Reading a nanobody interface on a DUF1292 protein

The nanobody covers a mixed surface on the DUF1292 domain-containing protein from Agathobaculum: one face of a helix near the N-terminus, several strands bearing both hydrophobic and acidic side chains, and a short helical turn that runs into an acidic loop.

Target sequence: MDLIQHMRRLFAERNPDEMDIRLRVTYQDGTVLTGKYTALVGPLDNEPEIAEIDFYRDDNGALTGAYEDELADVEIME

Starting binder sequence: EVQLVESGGGLVQPGGSLRLSCAASGFTFSNYLYSWVRQAPGKGLEWIGRITVRGRAHYNPSLESLVTISRDNSKNTLYLQMNSLRAEDTATYYCARTFMSLEDDGNVMDYWGQGTTVTVSS

This is the structural model for those sequences.
């Protein structure tokens, strides 16, 4: 997916640093994780050069990154 | 309020090493990237590097062998390790909170510390 454009649509009316934004992250393999959004990382900060969304997983508290090529969808919860 | 406070600057001998710290408060430290930038007397800003939320660092190629950026999210602190210092490394060193701007389609440094001064003198 085009993660940056997708998140641009989701965040159009929000300030990410003011809100406790919660995500539902759906992977292409069918895995679904939920957690607390932390940051977007642009392609130039990754190798390979792809976008990444970072969050703390609800199930184990771990800081996790999801790459745009492994994602099926990202939704803001509630 | 957002605050970034650099520390650890001072006078150091050529060839020496120094670790700078950047203490953050007033926001959730772990939600941001961070950059180090320096300004030598009478010169423009020179970008040193950036560190991602998950701890991956990217450096100015001309400085990559001399510097290491790290972060400790549990202490809300960003670090810059500098080695083999030279007189040309004399500068004020700034830390800056950084995020991926969806509007600007790139990394933006939105809050800066006041800087800490490093003087490398024989």
């Amino acid at each position: 997916m085009d993660l940056i454009q997708h998140m641009r649509r989701l965040f159009a009316e929000r300030n990410p640093d003011e809100m406790d934004i919660r995500l539902r992250v759906t992977y292409q393999d069918g895995t679904v994780l939920t957690g607390k959004y932390t940051a977007l990382v642009g392609p130039l900060d990754n190798e390979p050069e792809i976008a990444e969304i970072d969050f703390y997983r609800d199930d184990n508290g771990a800081l996790t990154g999801a790459y745009e090529d492994e994602l099926a969808d990202v939704e803001i919860m509630e | 309020e957002v605050q970034l406070v650099e520390s650890g600057g001072g006078l150091v001998q050529p060839g020496g090493s120094l670790r700078l710290s950047c203490a953050a408060s007033g926001f959730t430290f772990s939600n941001y990237l961070y950059s180090w930038v320096r300004q030598a007397p009478g010169k423009g800003l020179e970008w040193i590097g950036r560190i991602t939320v998950r701890g991956r660092a990217h450096y100015n190629p001309s400085l990559e062998s001399l510097v290491t950026i790290s972060r400790d999210n549990s202490k809300n602190t960003l670090y810059l390790q500098m080695n083999s210092l030279r007189a040309e490394d004399t500068a004020t060193y700034y830390c800056a909170r950084t995020f991926m701007s969806l509007e600007d389609d790139g990394n933006v440094m939105d809050y800066w510390g006041q800087g800490t001064t490093v003087t490398v003198s024989s």

All structures and outcomes here are computed from a structural model, so they are plausible predictions that no measurement has checked. Numbering is sequential along each chain and follows no antibody scheme. Every replacement is in the binder, and each variant is built on the running best, initially the starting design.

Is the variant with Arg50Lys, Val53Asp and Asp105Glu predicted to bind more tightly or more loosely than the running best?

Result: More loosely. Beforehand, Arg50 forms a salt bridge with target Asp45, Val53 rests against target Ala39 and Leu63, and Asp105 grazes target Ile4 and Arg8. The variant has no reliable pose. A charge beside those hydrophobic residues may be costly at position 53, but the three replacements cannot be separated.

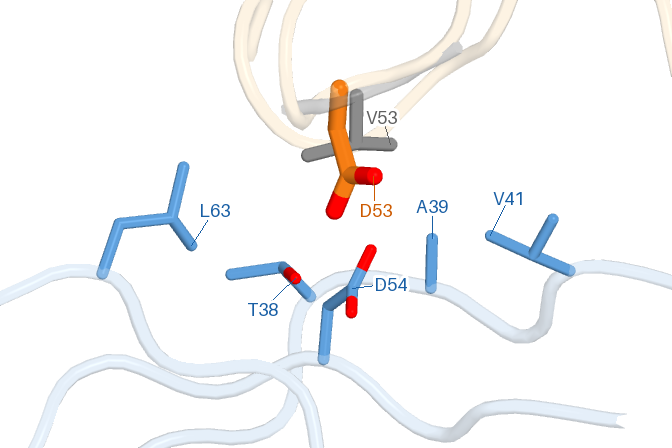
Val53Asp is laid onto the earlier pose near target Ala39 and Leu63, with the old side chain gray, the new one orange and target residues blue. Only one of the repeated predictions is pictured each time, with dashes for its possible hydrogen bonds; only those that persist from model to model count as bonds in the text.

If Met100Phe were made, would predicted binding suffer?

Result: No, it would improve greatly. Both side chains at this CDR3 position lie against target Ile4, Leu40 and Gly42. The partners are unchanged, so the rigid, flat ring probably fits this hydrophobic patch better than flexible methionine. This variant becomes the running best.

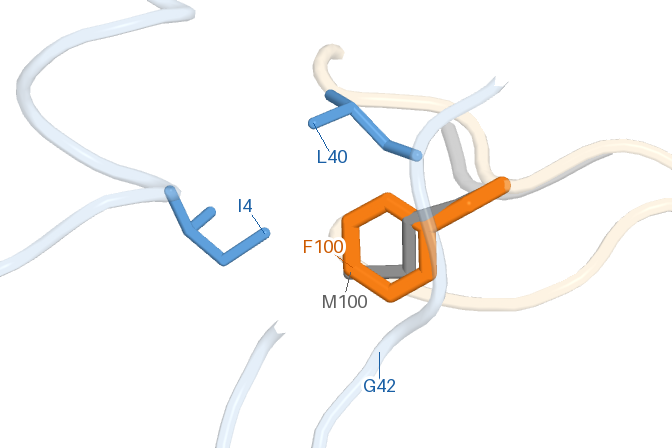
Met100Phe is shown with target Ile4, Leu40 and Gly42.

Is Arg50His expected to strengthen binding?

Result: No, it is probably neutral. In CDR2, the salt bridge to target Asp45 gives way to a hydrogen bond and close contact with the same residue, apparently a fair exchange. Binder Leu102 also loses touch with target Met7. The running best keeps Arg50.

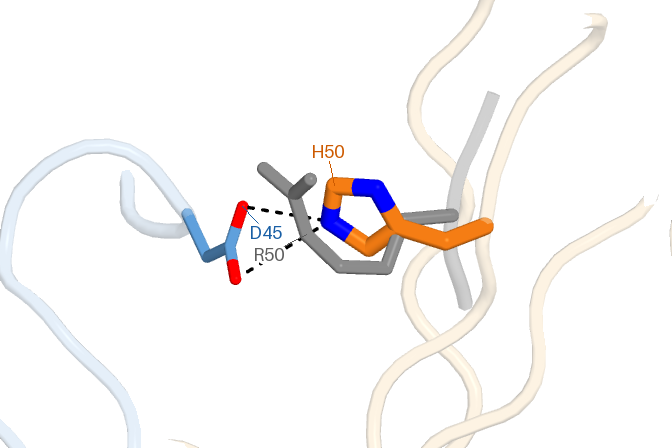
Arg50His is shown beside target Asp45.

Suppose His58Tyr were present. Would the nanobody become a poorer binder in the model?

Result: Yes, a much poorer one. Tyrosine keeps this CDR2 position's contact with target Asp45 and the hydrogen bond to its backbone, and adds one to the backbone of target Asn46. However, binder Thr52 parts from target Asp45, and binder Leu102 from target Met7. These changes do not clearly explain so large a drop.

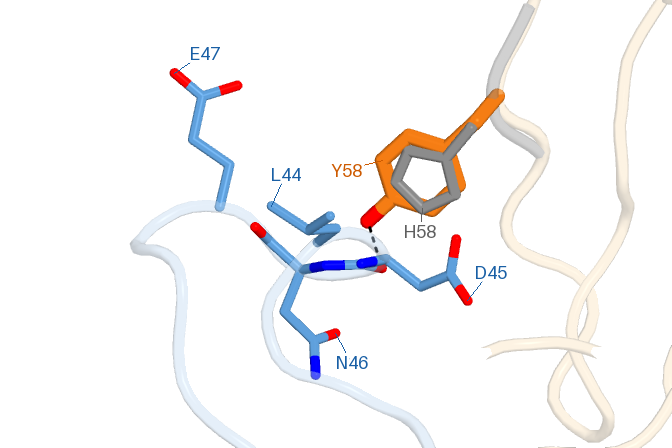
His58Tyr is shown with target Leu44 through Glu47.

Does the model have the variant with Ser30Tyr, Arg54His and Asn107Arg binding more tightly or more loosely than the running best?

Result: Far more loosely. In the running best, Ser30 hydrogen-bonds to target Tyr56, Asn107 does so to target Asp45, and Arg54 forms salt bridges with target Glu52 and Asp54. The variant cannot be placed with confidence. Losing the arginine's charge is a plausible cause, though any of the three may contribute.

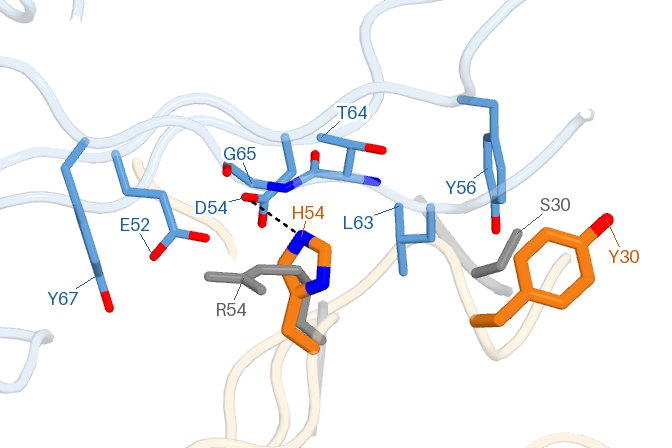
Arg54His and Ser30Tyr are shown with target Glu52, Asp54, Tyr56 and Tyr67.

If Phe100Asn were made, would modelled binding suffer?

Result: Yes, severely. The ring covering target Ile4, Leu40 and Gly42 is gone, and no dependable pose remains. A small polar amide is probably a poor partner for this patch.

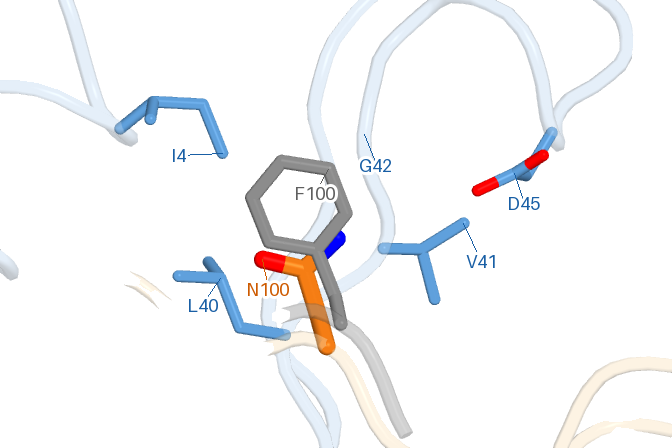
Phe100Asn is shown near target Ile4, Leu40 and Gly42.

Is Phe100Ala likely to strengthen predicted binding?

Result: No, it probably weakens it greatly. Again the model finds no convincing arrangement. Alanine is nonpolar but tiny, which suggests that covering target Ile4, Leu40 and Gly42 also takes bulk.

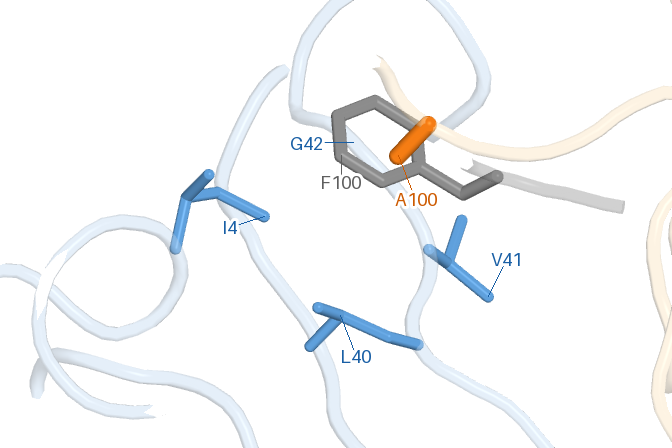
Phe100Ala is shown with target Ile4, Leu40, Val41 and Gly42.

Suppose Phe100Asn, Leu102Tyr and Asn107Tyr were present together. Would a poorer binder be predicted?

Result: Yes, a far poorer one. Besides the phenyl ring, this removes Asn107, a partner of target Asp45, and Leu102, which nestles among target Ile4, Met7, Arg8, Phe11 and Leu40. The new pose is uncertain. Since Phe100Asn alone causes a large loss, the variant says little about either tyrosine.

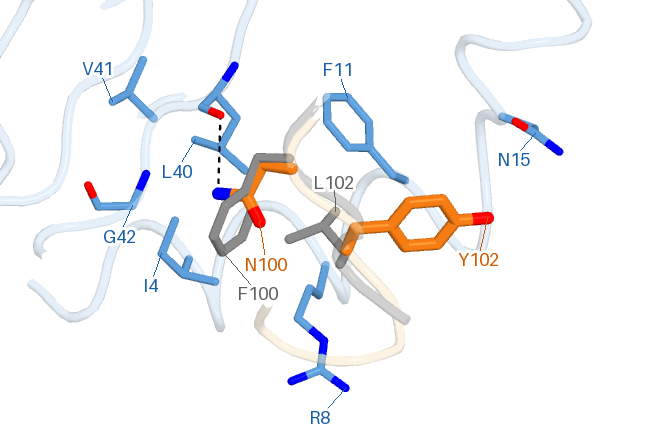
Leu102Tyr and Phe100Asn are shown with target Ile4, Arg8, Phe11 and Leu40.

Is the Val108Tyr variant computed to bind more tightly or more loosely than the running best?

Result: Neither; it does about as well. This CDR3 position makes no lasting target contact with either side chain, which probably explains its tolerance. Binder Leu102 loses target Met7 without evident cost, and the running best stays.

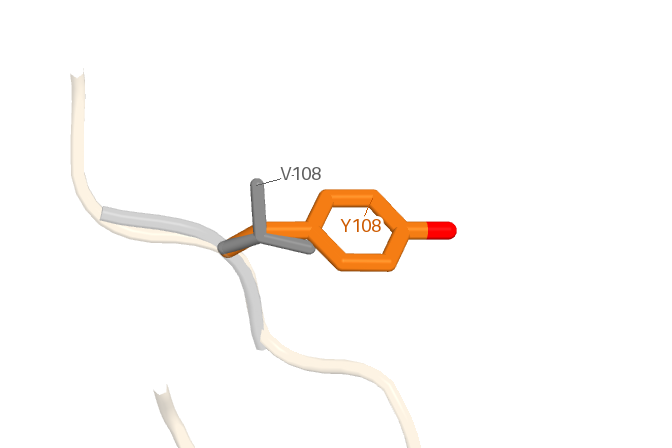
Val108Tyr is shown with no target residue close enough to draw.

If Arg56Trp were made, would predicted binding suffer?

Result: Yes, it would. Arg56 in CDR2 only brushes target Asp45, Asn46 and Tyr67, and tryptophan holds no consistent contact. The arginine may help through longer-range attraction to this acidic region.

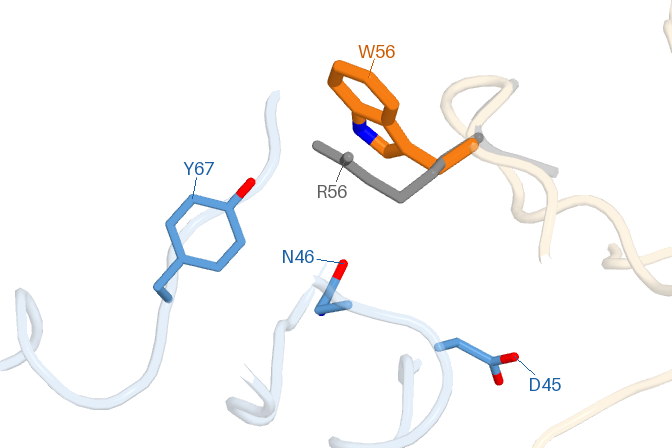
Arg56Trp is shown with target Asp45, Asn46 and Tyr67.

Is Thr52Ile expected to strengthen binding?

Result: No, it is probably neutral. Isoleucine keeps this CDR2 position against target Asp45 and also reaches target Val41. The added hydrophobic contact brings no clear gain, so Thr52 stays.

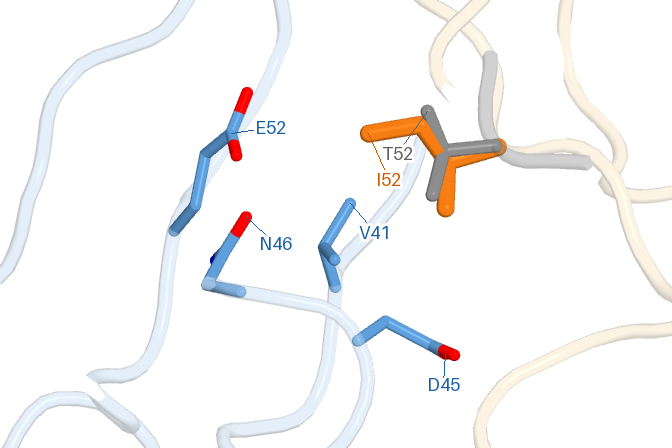
Thr52Ile is shown near target Val41 and Asp45.

Suppose Arg56Glu were present. Would the nanobody become a poorer binder in the model?

Result: Yes, a poorer one. The light contacts with target Asp45, Asn46 and Tyr67 give way to nothing stable. Both a neutral and an acidic replacement fare worse here, consistent with a role for the positive charge.

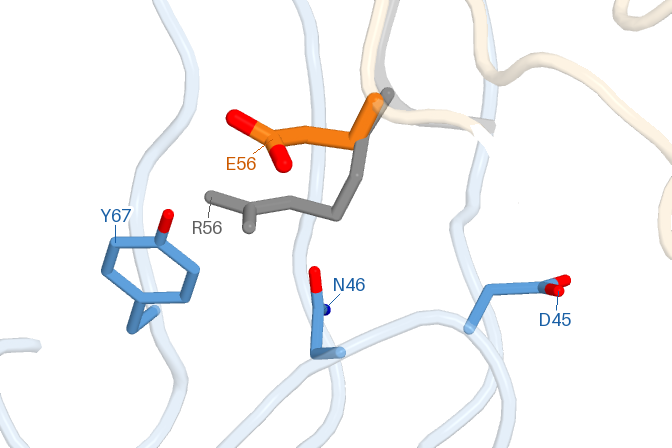
Arg56Glu is shown with target Asp45, Asn46 and Tyr67.

Is the Phe100Lys variant predicted to bind more tightly or more loosely than the running best?

Result: Far more loosely. No trustworthy pose emerges. Lysine is long, but its charged tip probably suits target Ile4, Leu40 and Gly42 much less well than a nonpolar ring does.

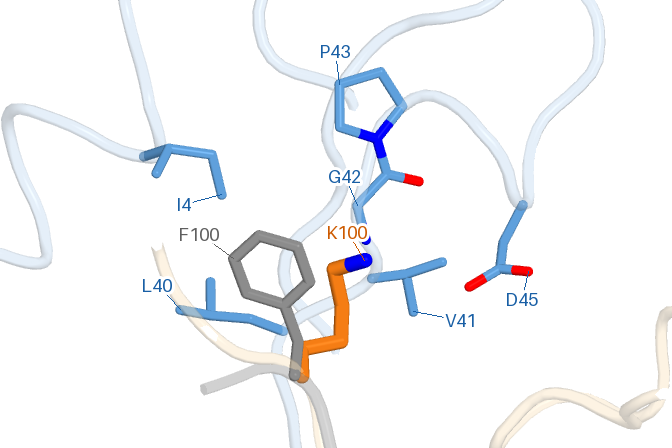
Phe100Lys is laid onto the earlier pose near target Ile4, Leu40 and Gly42.

If Arg54Tyr were made, would computed binding suffer?

Result: Yes, greatly. Arg54 in CDR2 pairs with target Glu52 and Asp54, lies along target Leu63 and Gly65, and hydrogen-bonds to target Tyr67. With tyrosine, the model cannot settle on a pose. An uncharged ring presumably cannot stand in for arginine beside these carboxylates.

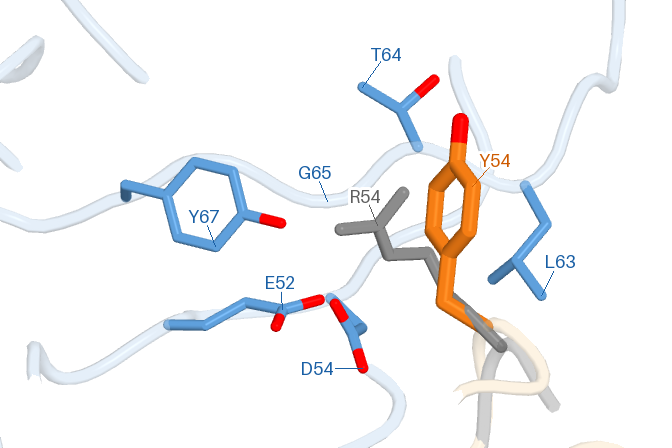
Arg54Tyr is shown with target Glu52, Asp54, Leu63 and Tyr67.

Is Phe100Trp likely to strengthen modelled binding?

Result: No, it probably weakens it. Tryptophan still covers target Ile4, Leu40 and Gly42 and extends to target Pro43, while binder Leu102 loses target Met7. The loss is milder than with asparagine, alanine or lysine, suggesting that the patch welcomes an aromatic ring but fits phenylalanine better.

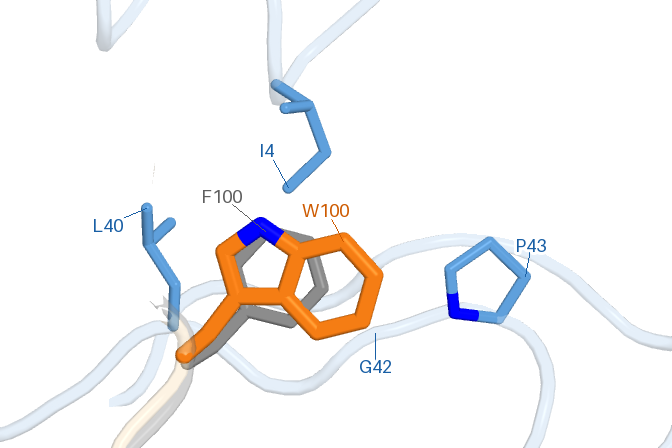
Phe100Trp is shown with target Ile4, Leu40, Gly42 and Pro43.

Suppose His58Lys were present. Would a poorer binder be predicted?

Result: No, a better one. Lysine stays against target Asp45 but gives up the hydrogen bond to its backbone, so the contacts alone do not explain the gain. A flexible, positive side chain may suit the neighbouring acidic loop. Lys58 joins Phe100 in the running best.

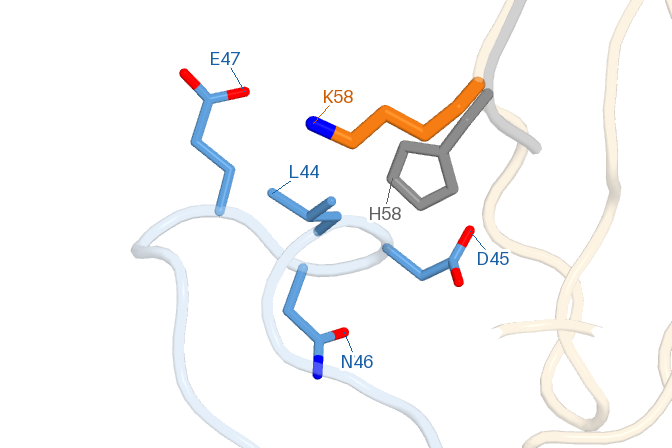
His58Lys is shown with target Leu44 through Glu47.

Is the variant with Arg50Asn, Val53Pro and Asn107Asp expected to bind more tightly or more loosely than the running best?

Result: More tightly. Asn50 hydrogen-bonds to target Asp45 in place of a salt bridge. Pro53 only skims target Ala39, Val41, Asp54 and Leu63, whereas valine sits against that leucine. Asp107 trades a hydrogen bond to target Asp45 for a like charge beside it.

None of that looks favorable, but other contacts shift too. Binder Leu33 meets target Asp45 as binder Thr52 leaves it, and Lys58 gains hydrogen bonds to the backbone of target Leu44 and Asn46. This rearrangement may explain the gain, though no single replacement can be credited. All three are carried forward.

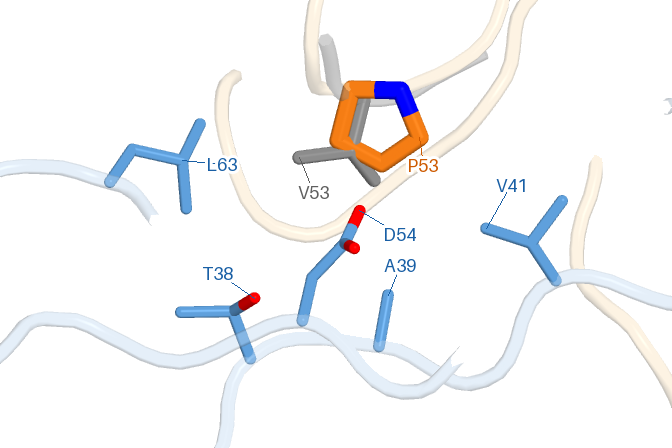
Val53Pro is shown with target Ala39, Val41, Asp54 and Leu63.

If Asn31Gln, Lys58Phe and Leu102Asp were made, would predicted binding suffer?

Result: Yes, greatly. Position 31 in CDR1 stays against target Thr38. Phe58 lies along target Asp45, Asn46 and Glu47, but lacks lysine's hydrogen bonds to the target backbone and its salt bridge to target Glu49. Asp102 touches target Ile4 and forms a salt bridge with target Arg8, while binder Asp105 loses its own. Leucine's contacts with target Phe11 and Leu40 disappear, as does its backbone hydrogen bond to target Arg8. Positions 58 and 102 are the likelier causes, but neither is isolated.

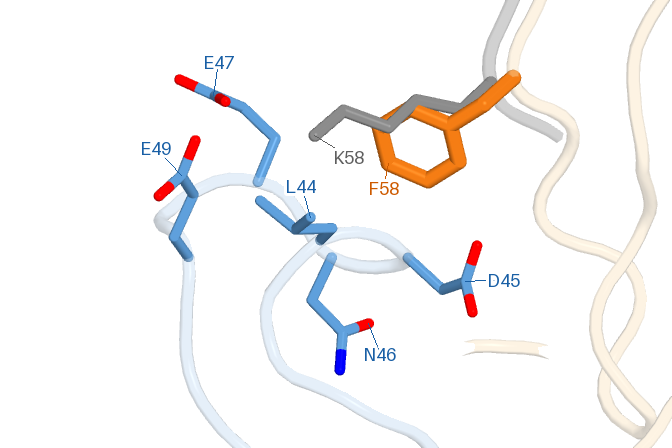
Lys58Phe is shown with target Asp45, Asn46, Glu47 and Glu49.

The best design overall carries Arg50Asn, Val53Pro, His58Lys, Met100Phe and Asn107Asp. It is predicted to bind far better than the start, and its interface is modelled with confidence.

Final binder sequence: EVQLVESGGGLVQPGGSLRLSCAASGFTFSNYLYSWVRQAPGKGLEWIGNITPRGRAKYNPSLESLVTISRDNSKNTLYLQMNSLRAEDTATYYCARTFFSLEDDGDVMDYWGQGTTVTVSS

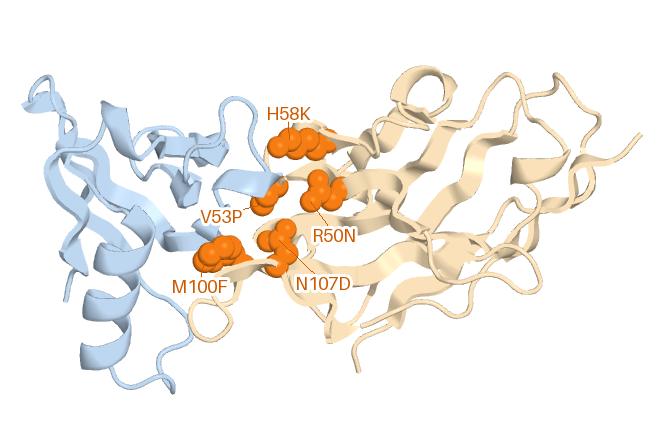
The whole final complex is shown with the target pale blue, the binder pale orange and the side chains that differ from the start as orange spheres.

The predictions favor a binder anchored by phenylalanine at position 100, over target Ile4, Leu40 and Gly42, and by arginine at 54, beside target Glu52 and Asp54. They also favor positive side chains near the acidic loop, with lysine at 58 and arginine at 56. Leucine at 102 appears to suit target Phe11 and Leu40, and Asn50, Pro53 and Asp107 do well as a set, though both conclusions rest on combined replacements. Positions 52 and 108 each tolerate the one change tried.

The replacements to avoid, according to the model, are small, polar or charged residues at 100, tyrosine at 54 or 58, and, less severely, tryptophan at 100 or loss of the positive charge at 56.